# Editing a nanobody against a Pam3 gp18 domain protein

A tryptophan in a loop is the bulkiest residue at a largely hydrophobic site on the target, the cyanophage baseplate Pam3 plug gp18 domain-containing protein of Thorsellia anophelis DSM 18579. The binder is a 118-residue nanobody, numbered sequentially rather than by an antibody scheme. All structures and binding effects here are computed, not measured.

Target: MLKIPLDRDAYFQQSFELSPDYRIQITFRFNSIATDWMIDVFDYHLQRYVAQGVALVVGVPLLWRHPIDYFFLLNDLSGLDIDPFSVNDLANRFEFYVLMKNELKA

Starting binder: EVQLQESGGGLVQAGGSLRLSCAASGSIFSILMMGWYRQAPGKQREVVAVIFSGGAPLYVDSVKGRFTISRDNAKNTVYLQMNSLKPEDTAVYYCNVLYRGPGVSSEWGKGTLVTVSS

The predicted pose of the binder on its target:
Amino acid sequence: MLKIPLDRDAYFQQSFELSPDYRIQITFRFNSIATDWMIDVFDYHLQRYVAQGVALVVGVPLLWRHPIDYFFLLNDLSGLDIDPFSVNDLANRFEFYVLMKNELKA
Amino acid sequence: EVQLQESGGGLVQAGGSLRLSCAASGSIFSILMMGWYRQAPGKQREVVAVIFSGGAPLYVDSVKGRFTISRDNAKNTVYLQMNSLKPEDTAVYYCNVLYRGPGVSSEWGKGTLVTVSS
Repeated sequence: MLKIPLDRDAYFQQSFELSPDYRIQITFRFNSIATDWMIDVFDYHLQRYVAQGVALVVGVPLLWRHPIDYFFLLNDLSGLDIDPFSVNDLANRFEFYVLMKNELKA
Repeated sequence: EVQLQESGGGLVQAGGSLRLSCAASGSIFSILMMGWYRQAPGKQREVVAVIFSGGAPLYVDSVKGRFTISRDNAKNTVYLQMNSLKPEDTAVYYCNVLYRGPGVSSEWGKGTLVTVSS
């Protein structure tokens, strides 16, 4: 399990290795019309986006049904479990994690 | 430090039911996931069911439709209702919590034995 750094900007990217030679990039973007946060996930091993425009929702296994070996969890540090709805709340109130699906199965 | 208290295991005939409970106590800032794992003699520990903080459950295929995971947030307690039990469900059942304290940590219960006789 890896903690993904969150930035204070309305648009930012994080790239990192899940394992040796397995790199992904996540784009985080705030939708001011819908007042929600979205992610796009590019997988460098697969050489494609595995997801685009996925809403950041608290307490659900994001991308669990996608045909990839990983998924994401968003945790609300306030304990209120309210999805992020402003530019300022993502980095200030949340932590974001990537997990390998086999971590749950073992 | 977090501690887990499991209860509800025992001996039951095939086709019967049991309800497992696991209460988490200690220095918990938030819970990301709670779940049940089982280990039969001579086998590796396997996931049975997990429930995420938003209430979404996941089940291993062999228990879908027979087992139900639920949680009581006020008590930091997870339940496993096990119906239509089969002899192959015989195992030690372990509670696990993934939680946020100073960092993210996981803790295991001591386990509770479930024996299903044919």

The starting binder is the first lead, and each mutant is built from and compared with the current lead.

## Phe29→Trp and Leu32→Val

Phe29→Trp with Leu32→Val is expected to lower affinity sharply. In the lead's CDR1, Phe29 rests on target Leu77, and Leu32 on target Asn75 and Tyr97. The mutant has no reliable pose, so the effects of the larger ring and the shorter side chain remain unresolved.

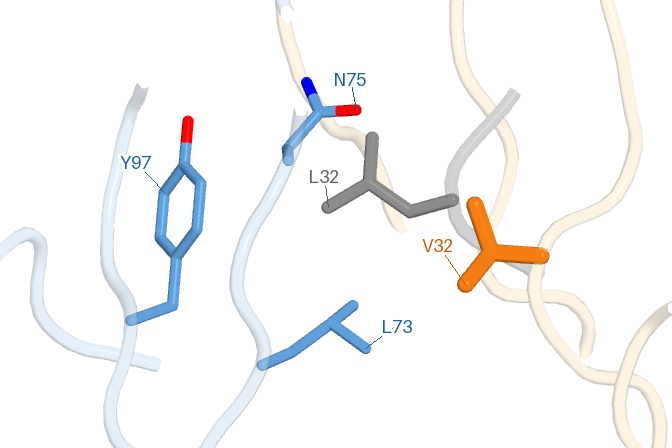
Leu32→Val near target Leu73, Asn75 and Tyr97, with the old side chain gray, the new one orange and target residues blue. The close-ups each come from a single predicted structure, whose polar contacts are dashed; the discussion ignores those that don't recur across predictions.

## Ser30→Ile

When you put Ser30→Ile into the binder, predicted affinity falls steeply. Ser30 in CDR1 hydrogen-bonds to target Asn75. Isoleucine adds bulk and removes the hydroxyl, which may be why no convincing complex emerges.

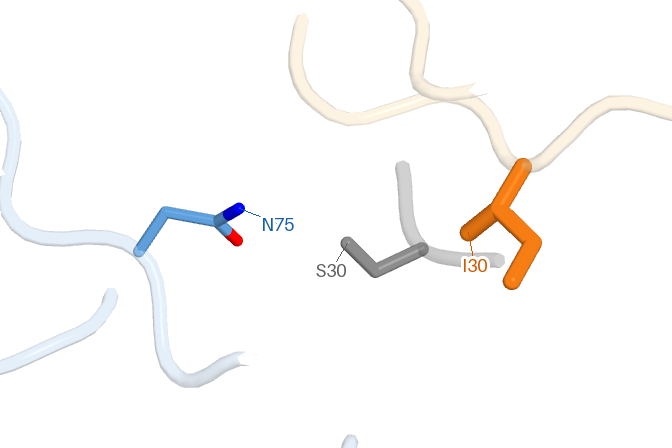
Ser30→Ile beside target Asn75.

## Met33→Trp and Ala56→Pro

The predicted affinity conferred by Met33→Trp with Ala56→Pro exceeds that of the current lead. Met33 in CDR1 meets only target Leu104, whereas tryptophan also reaches Leu73 and Leu99. In CDR2, position 56 trades a glancing contact with target Pro61 for one with Arg65. Binder Leu32 exchanges target Asn75 for Leu73, and binder Val50 gains target Leu104.

A broad indole spanning these leucines is a plausible explanation, although neither edit is tested alone. Both are carried forward.

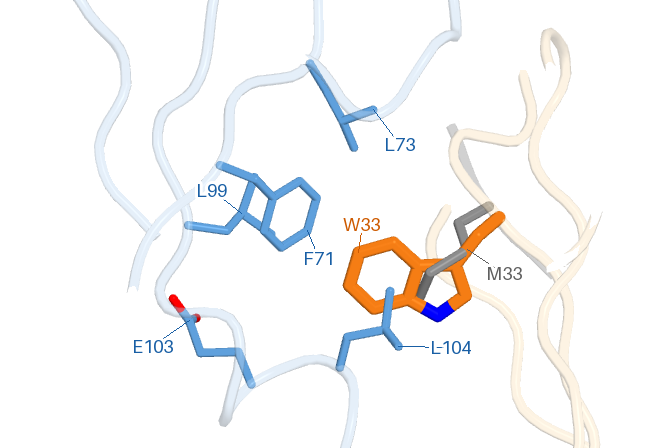
Met33→Trp among target Phe71, Leu73, Leu99 and Leu104.

## Phe52→Val and Gly54→Phe

Phe52→Val with Gly54→Phe greatly reduces modelled binding. In the lead's CDR2, Phe52 lies against target Pro61, Leu73 and Leu104, while Gly54 shares a backbone hydrogen bond with target Gly59. The mutant cannot be placed reliably. Valine may underfill the patch, phenylalanine may crowd the backbone contact, or both.

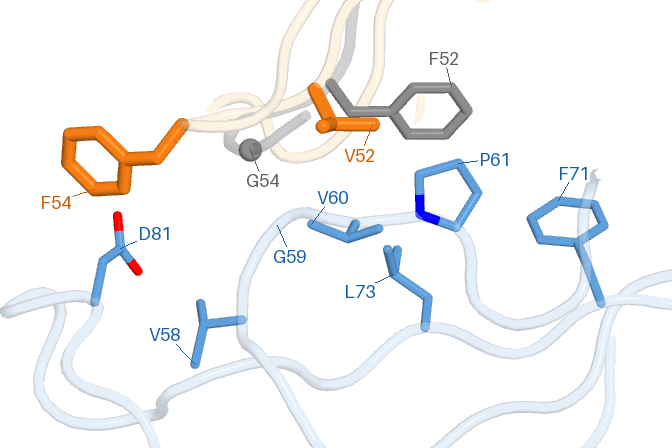
Phe52→Val and Gly54→Phe near target Gly59, Pro61, Phe71 and Leu73.

## Ser53→Ala

The Ser53→Ala mutant is predicted to underperform the current lead by a wide margin. Ser53 in CDR2 only grazes target Gly59 and Asp81, so its contacts do not explain the loss of a dependable pose. Its hydroxyl may help shape the loop.

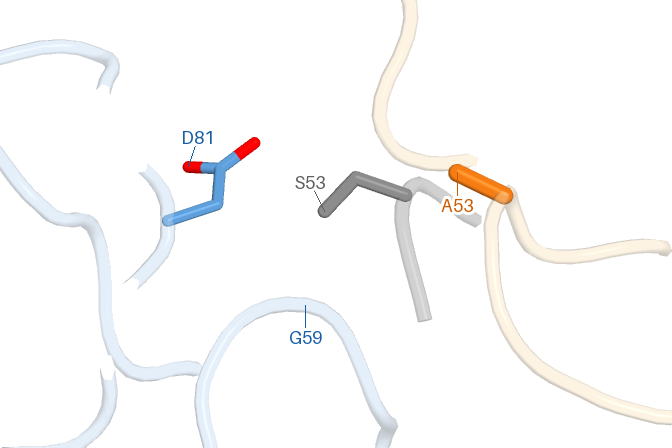
Ser53→Ala beside target Gly59 and Asp81.

## Ser53→Asp

Ser53→Asp is expected to lower affinity greatly, and no clear pose is found. A carboxylate could repel target Asp81, but neutral alanine also fares poorly, suggesting a need for serine itself.

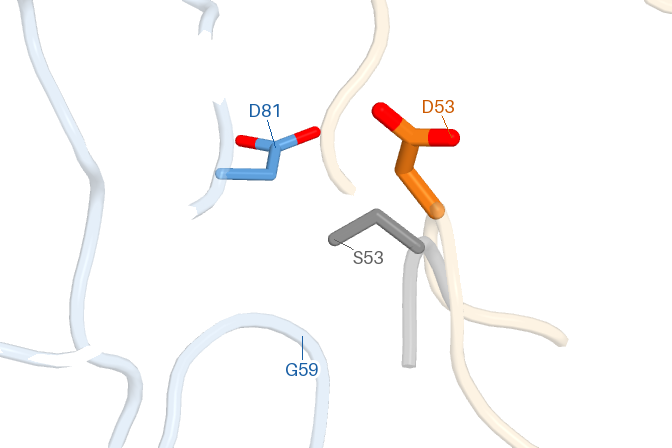
Ser53→Asp beside target Gly59 and Asp81.

## Ser30→Ala and Gly55→Pro

When you introduce Ser30→Ala and Gly55→Pro, computed affinity drops sharply. Alanine cannot keep serine's hydrogen bond to target Asn75. Gly55 merely brushes target Val60, but proline restricts the backbone and may distort CDR2. Either edit could account for the uncertain pose.

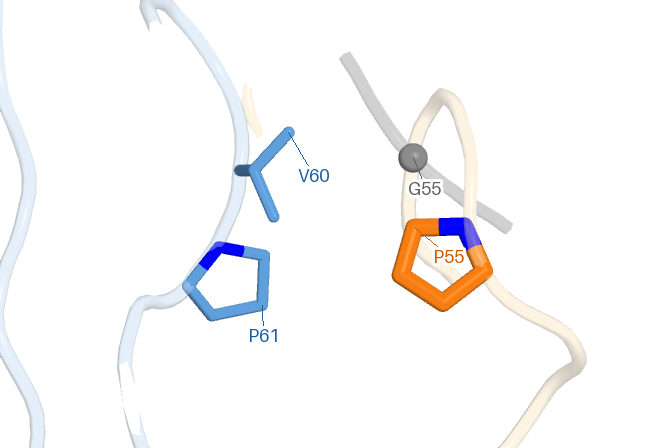
Gly55→Pro near target Val60 and Pro61.

## Ser53→Tyr and Leu98→Tyr

The predicted affinity with Ser53→Tyr and Leu98→Tyr trails far behind the current lead's. Both original residues make only faint contact, Ser53 with target Gly59 and Asp81, and Leu98 in CDR3 with target Met1 and Leu99. No trustworthy pose results. Since losing Ser53 could be enough, this says little about position 98.

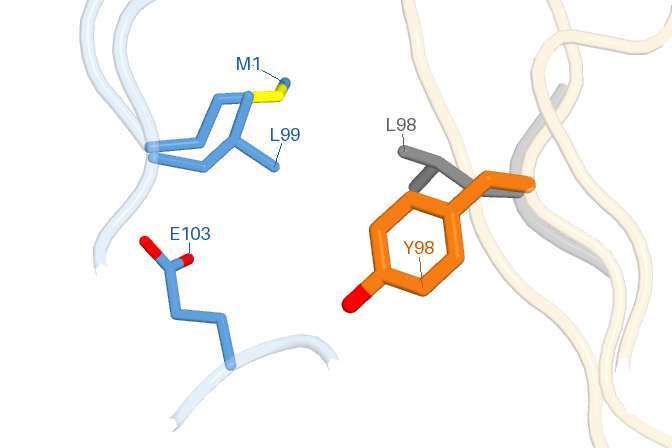
Leu98→Tyr, laid onto the earlier design's pose, near target Met1, Leu99 and Glu103.

## Ser30→Ile alongside Trp33 and Pro56

Ser30→Ile, now made in the updated lead, again greatly reduces predicted binding. The pose is lost as before, so the wider packing of binder Trp33 apparently cannot replace the hydrogen bond to target Asn75.

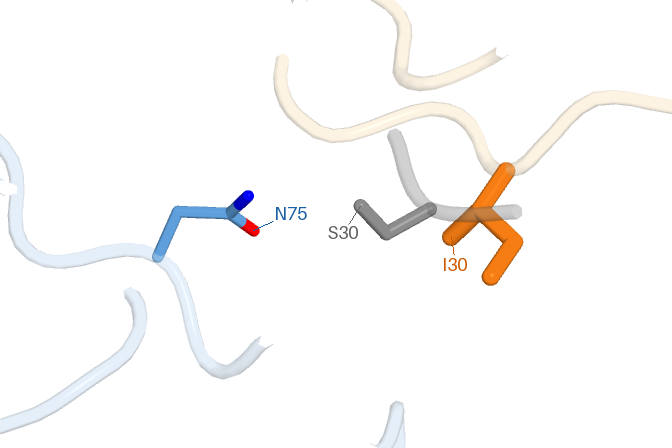
Ser30→Ile next to target Asn75.

## Val50→Ile and Val104→Ile

With Val50→Ile and Val104→Ile, modelled binding roughly parallels the current lead's. In CDR2, position 50 loses its steady contact with target Leu104. In CDR3, binder Ile104 sits against target Met1 and Tyr97 just as valine does. The extra carbons find no new partners, and neither edit is kept.

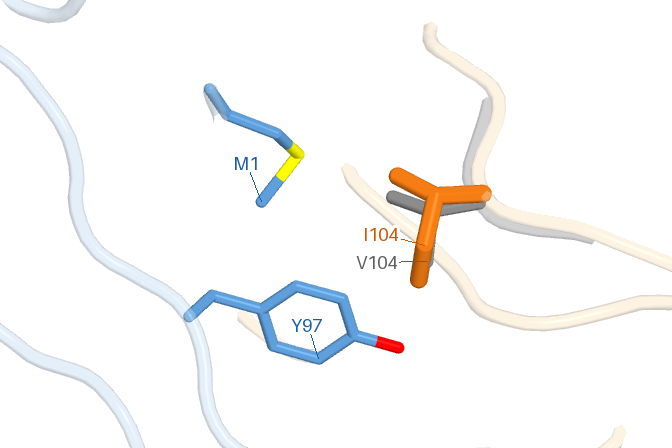
Binder Val104→Ile beside target Met1 and Tyr97.

## Val50→Ala and Arg100→Ile

Val50→Ala with Arg100→Ile is expected to weaken affinity severely. Arg100 in CDR3 forms a salt bridge with target Glu95 and leans on Leu77. Isoleucine cannot pair with that charge, and alanine may fall short of Val50's partner, target Leu104. The mutant has no settled pose, and neither edit is isolated.

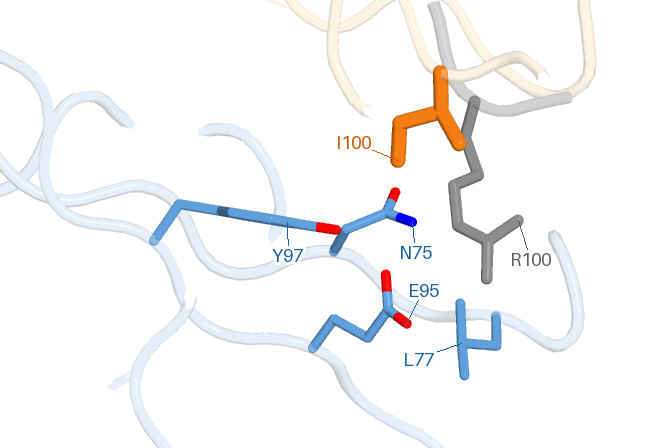
Arg100→Ile near target Leu77, Glu95 and Tyr97.

## Phe52→Leu

When you put Phe52→Leu into the binder, predicted affinity falls a long way. Leucine is still hydrophobic, yet gives no credible complex. The surface formed by target Pro61, Leu73 and Leu104 seems to need the reach and flat shape of a phenyl ring.

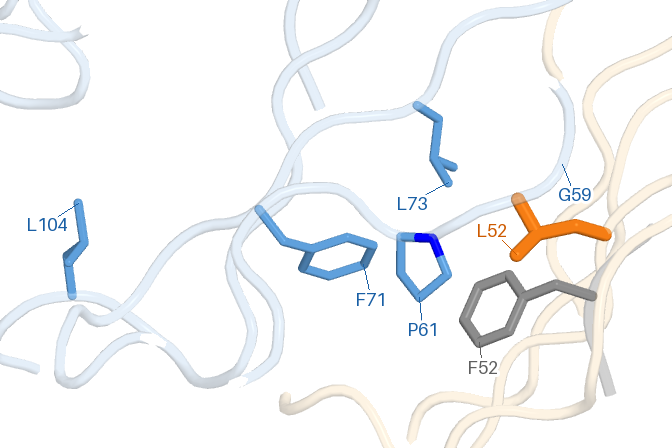
Phe52→Leu among target Pro61, Phe71, Leu73 and Leu104.

## Ser30→Asp and Trp33→Leu

The computed affinity conferred by Ser30→Asp with Trp33→Leu lies far below the current lead's. Aspartate may disturb the hydrogen bond to target Asn75, while leucine probably covers less of target Leu73, Leu99 and Leu104. With no reliable pose, both explanations remain open.

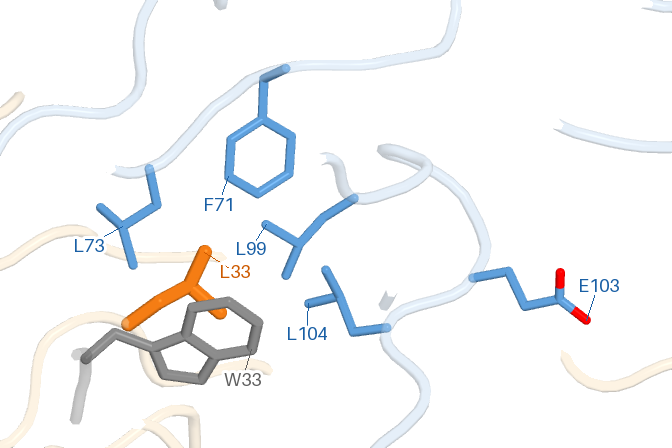
Trp33→Leu among target Phe71, Leu73, Leu99 and Leu104.

## Leu58→Tyr

Leu58→Tyr improves predicted binding over the current lead. Leu58 in CDR2 touches only target Trp64. Tyrosine keeps that contact and extends to Leu104 and Lys105 in the target's C-terminal helix. A longer aromatic side chain with a polar tip plausibly suits this mix of indole, aliphatic and charged groups. The edit is carried forward.

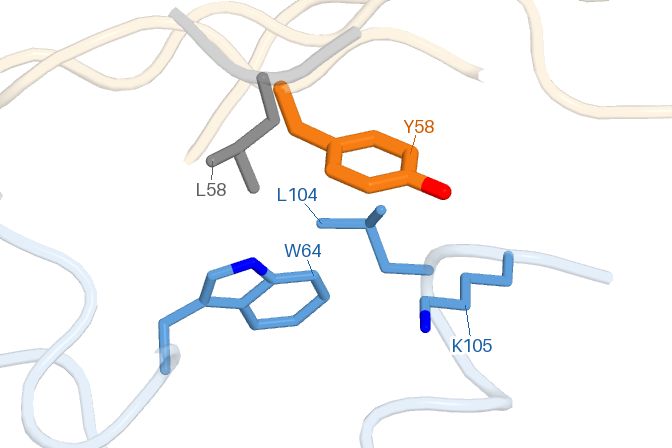
Leu58→Tyr beside target Trp64, Leu104 and Lys105.

## Leu32→Gln and Val104→Leu

The mutant with Leu32→Gln and Val104→Leu is predicted to bind far less well than the current lead. Leu32 contacts target Leu73, Asn75 and Tyr97, whereas glutamine hydrogen-bonds to Asn75 and gives up the others. Binder Leu104 retains target Met1 and Tyr97.

Binder Phe52 also loses target Leu73, although binder Phe29 gains target Ser78 and Gly79, and binder Tyr37 gains target Ala106. The lost hydrophobic packing may outweigh these additions, but the edits are not tested separately.

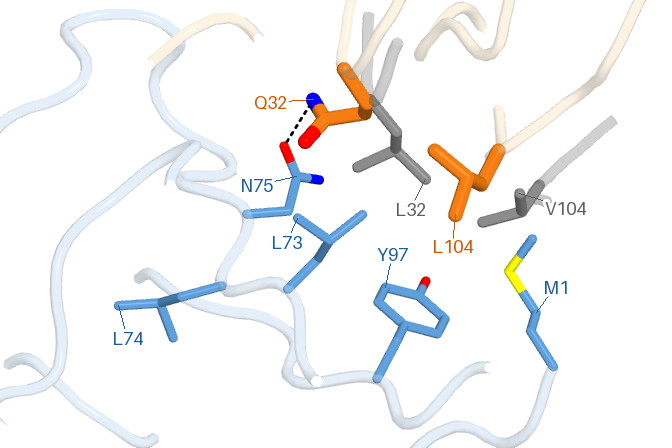
Leu32→Gln and Val104→Leu near target Met1, Leu73, Asn75 and Tyr97.

## Phe52→Tyr

Phe52→Tyr is expected to lower affinity sharply. Tyrosine keeps target Pro61 and hydrogen-bonds to Arg65, but leaves Leu73 and Leu104, and the pose shifts. Binder Trp33 trades target Leu73 and Leu99 for Trp64, and binder Leu32 loses target Tyr97. New framework contacts with target Trp64 and Lys101 do not compensate. The hydroxyl probably fits poorly in the nonpolar patch.

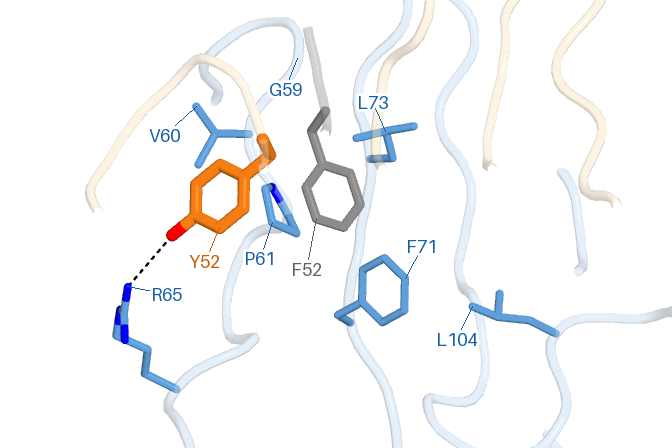
Phe52→Tyr among target Pro61, Arg65, Leu73 and Leu104.

## Pro57→Thr

When you put Pro57→Thr into the binder, predicted affinity rises. Neither residue at this CDR2 position touches the target steadily, so the effect appears indirect. Binder Pro56 now meets target Val60. In the framework, Tyr37 gains target Ala106 and Val47 forms a backbone hydrogen bond with target Lys105. Removing a rigid proline may let the binder settle more closely. The edit is kept.

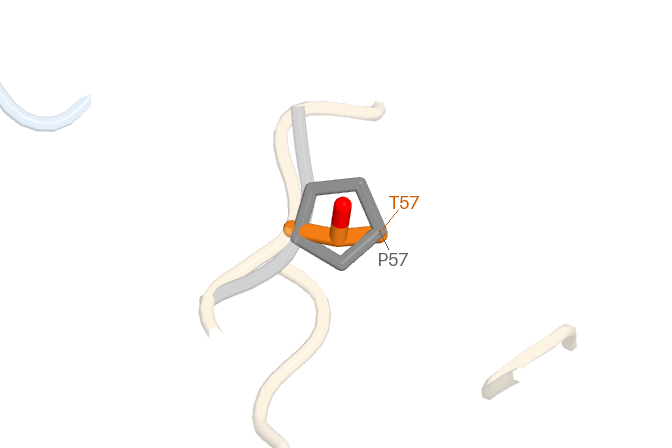
Pro57→Thr, with no target residue close enough to draw.

## Gly54→Asn

The predicted affinity conferred by Gly54→Asn trails the current lead's by a large margin. Glycine bonds backbone to backbone with target Gly59, and the mutant has no dependable pose. As with phenylalanine here, a side chain may block that approach or disfavor the loop's conformation.

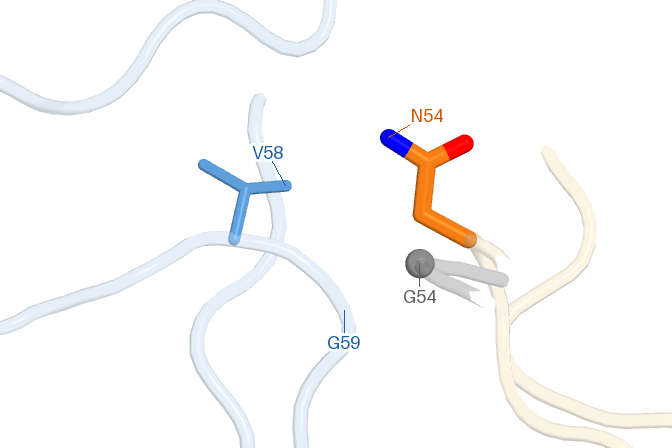
Gly54→Asn, laid onto the earlier design's pose, near target Val58 and Gly59.

## The resulting design

The best design carries Met33→Trp, Ala56→Pro, Pro57→Thr and Leu58→Tyr. Its interface is modelled with confidence, and it is predicted to bind far better than the starting binder.

Final binder: EVQLQESGGGLVQAGGSLRLSCAASGSIFSILWMGWYRQAPGKQREVVAVIFSGGPTYYVDSVKGRFTISRDNAKNTVYLQMNSLKPEDTAVYYCNVLYRGPGVSSEWGKGTLVTVSS

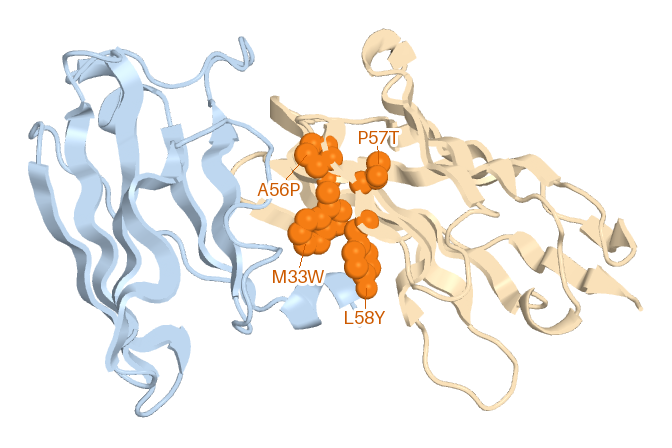
The final complex, with the target pale blue, the binder pale orange and side chains that differ from the start as orange spheres.

## What this target wants

The predictions favor aromatic side chains over the target's hydrophobic patch. Binder Trp33 and Phe52 cover target Phe71, Leu73 and Leu104, while binder Tyr58 links target Trp64 to the C-terminal helix. Aliphatic residues at binder positions 32 and 104 lie against target Tyr97.

Around this core, the favored binder keeps Ser30 for target Asn75, Arg100 for target Glu95 and Gly54 for the backbone of target Gly59. Framework Tyr37 and Val47 hydrogen-bond to the backbone of the target's helix. Serine at binder position 53 and threonine at 57 are preferred despite little direct contact.

The predictions argue against replacing binder Ser30, Ser53 or Gly54, against shrinking Phe52 or adding a hydroxyl to it, and against trading hydrophobic packing for a new hydrogen bond.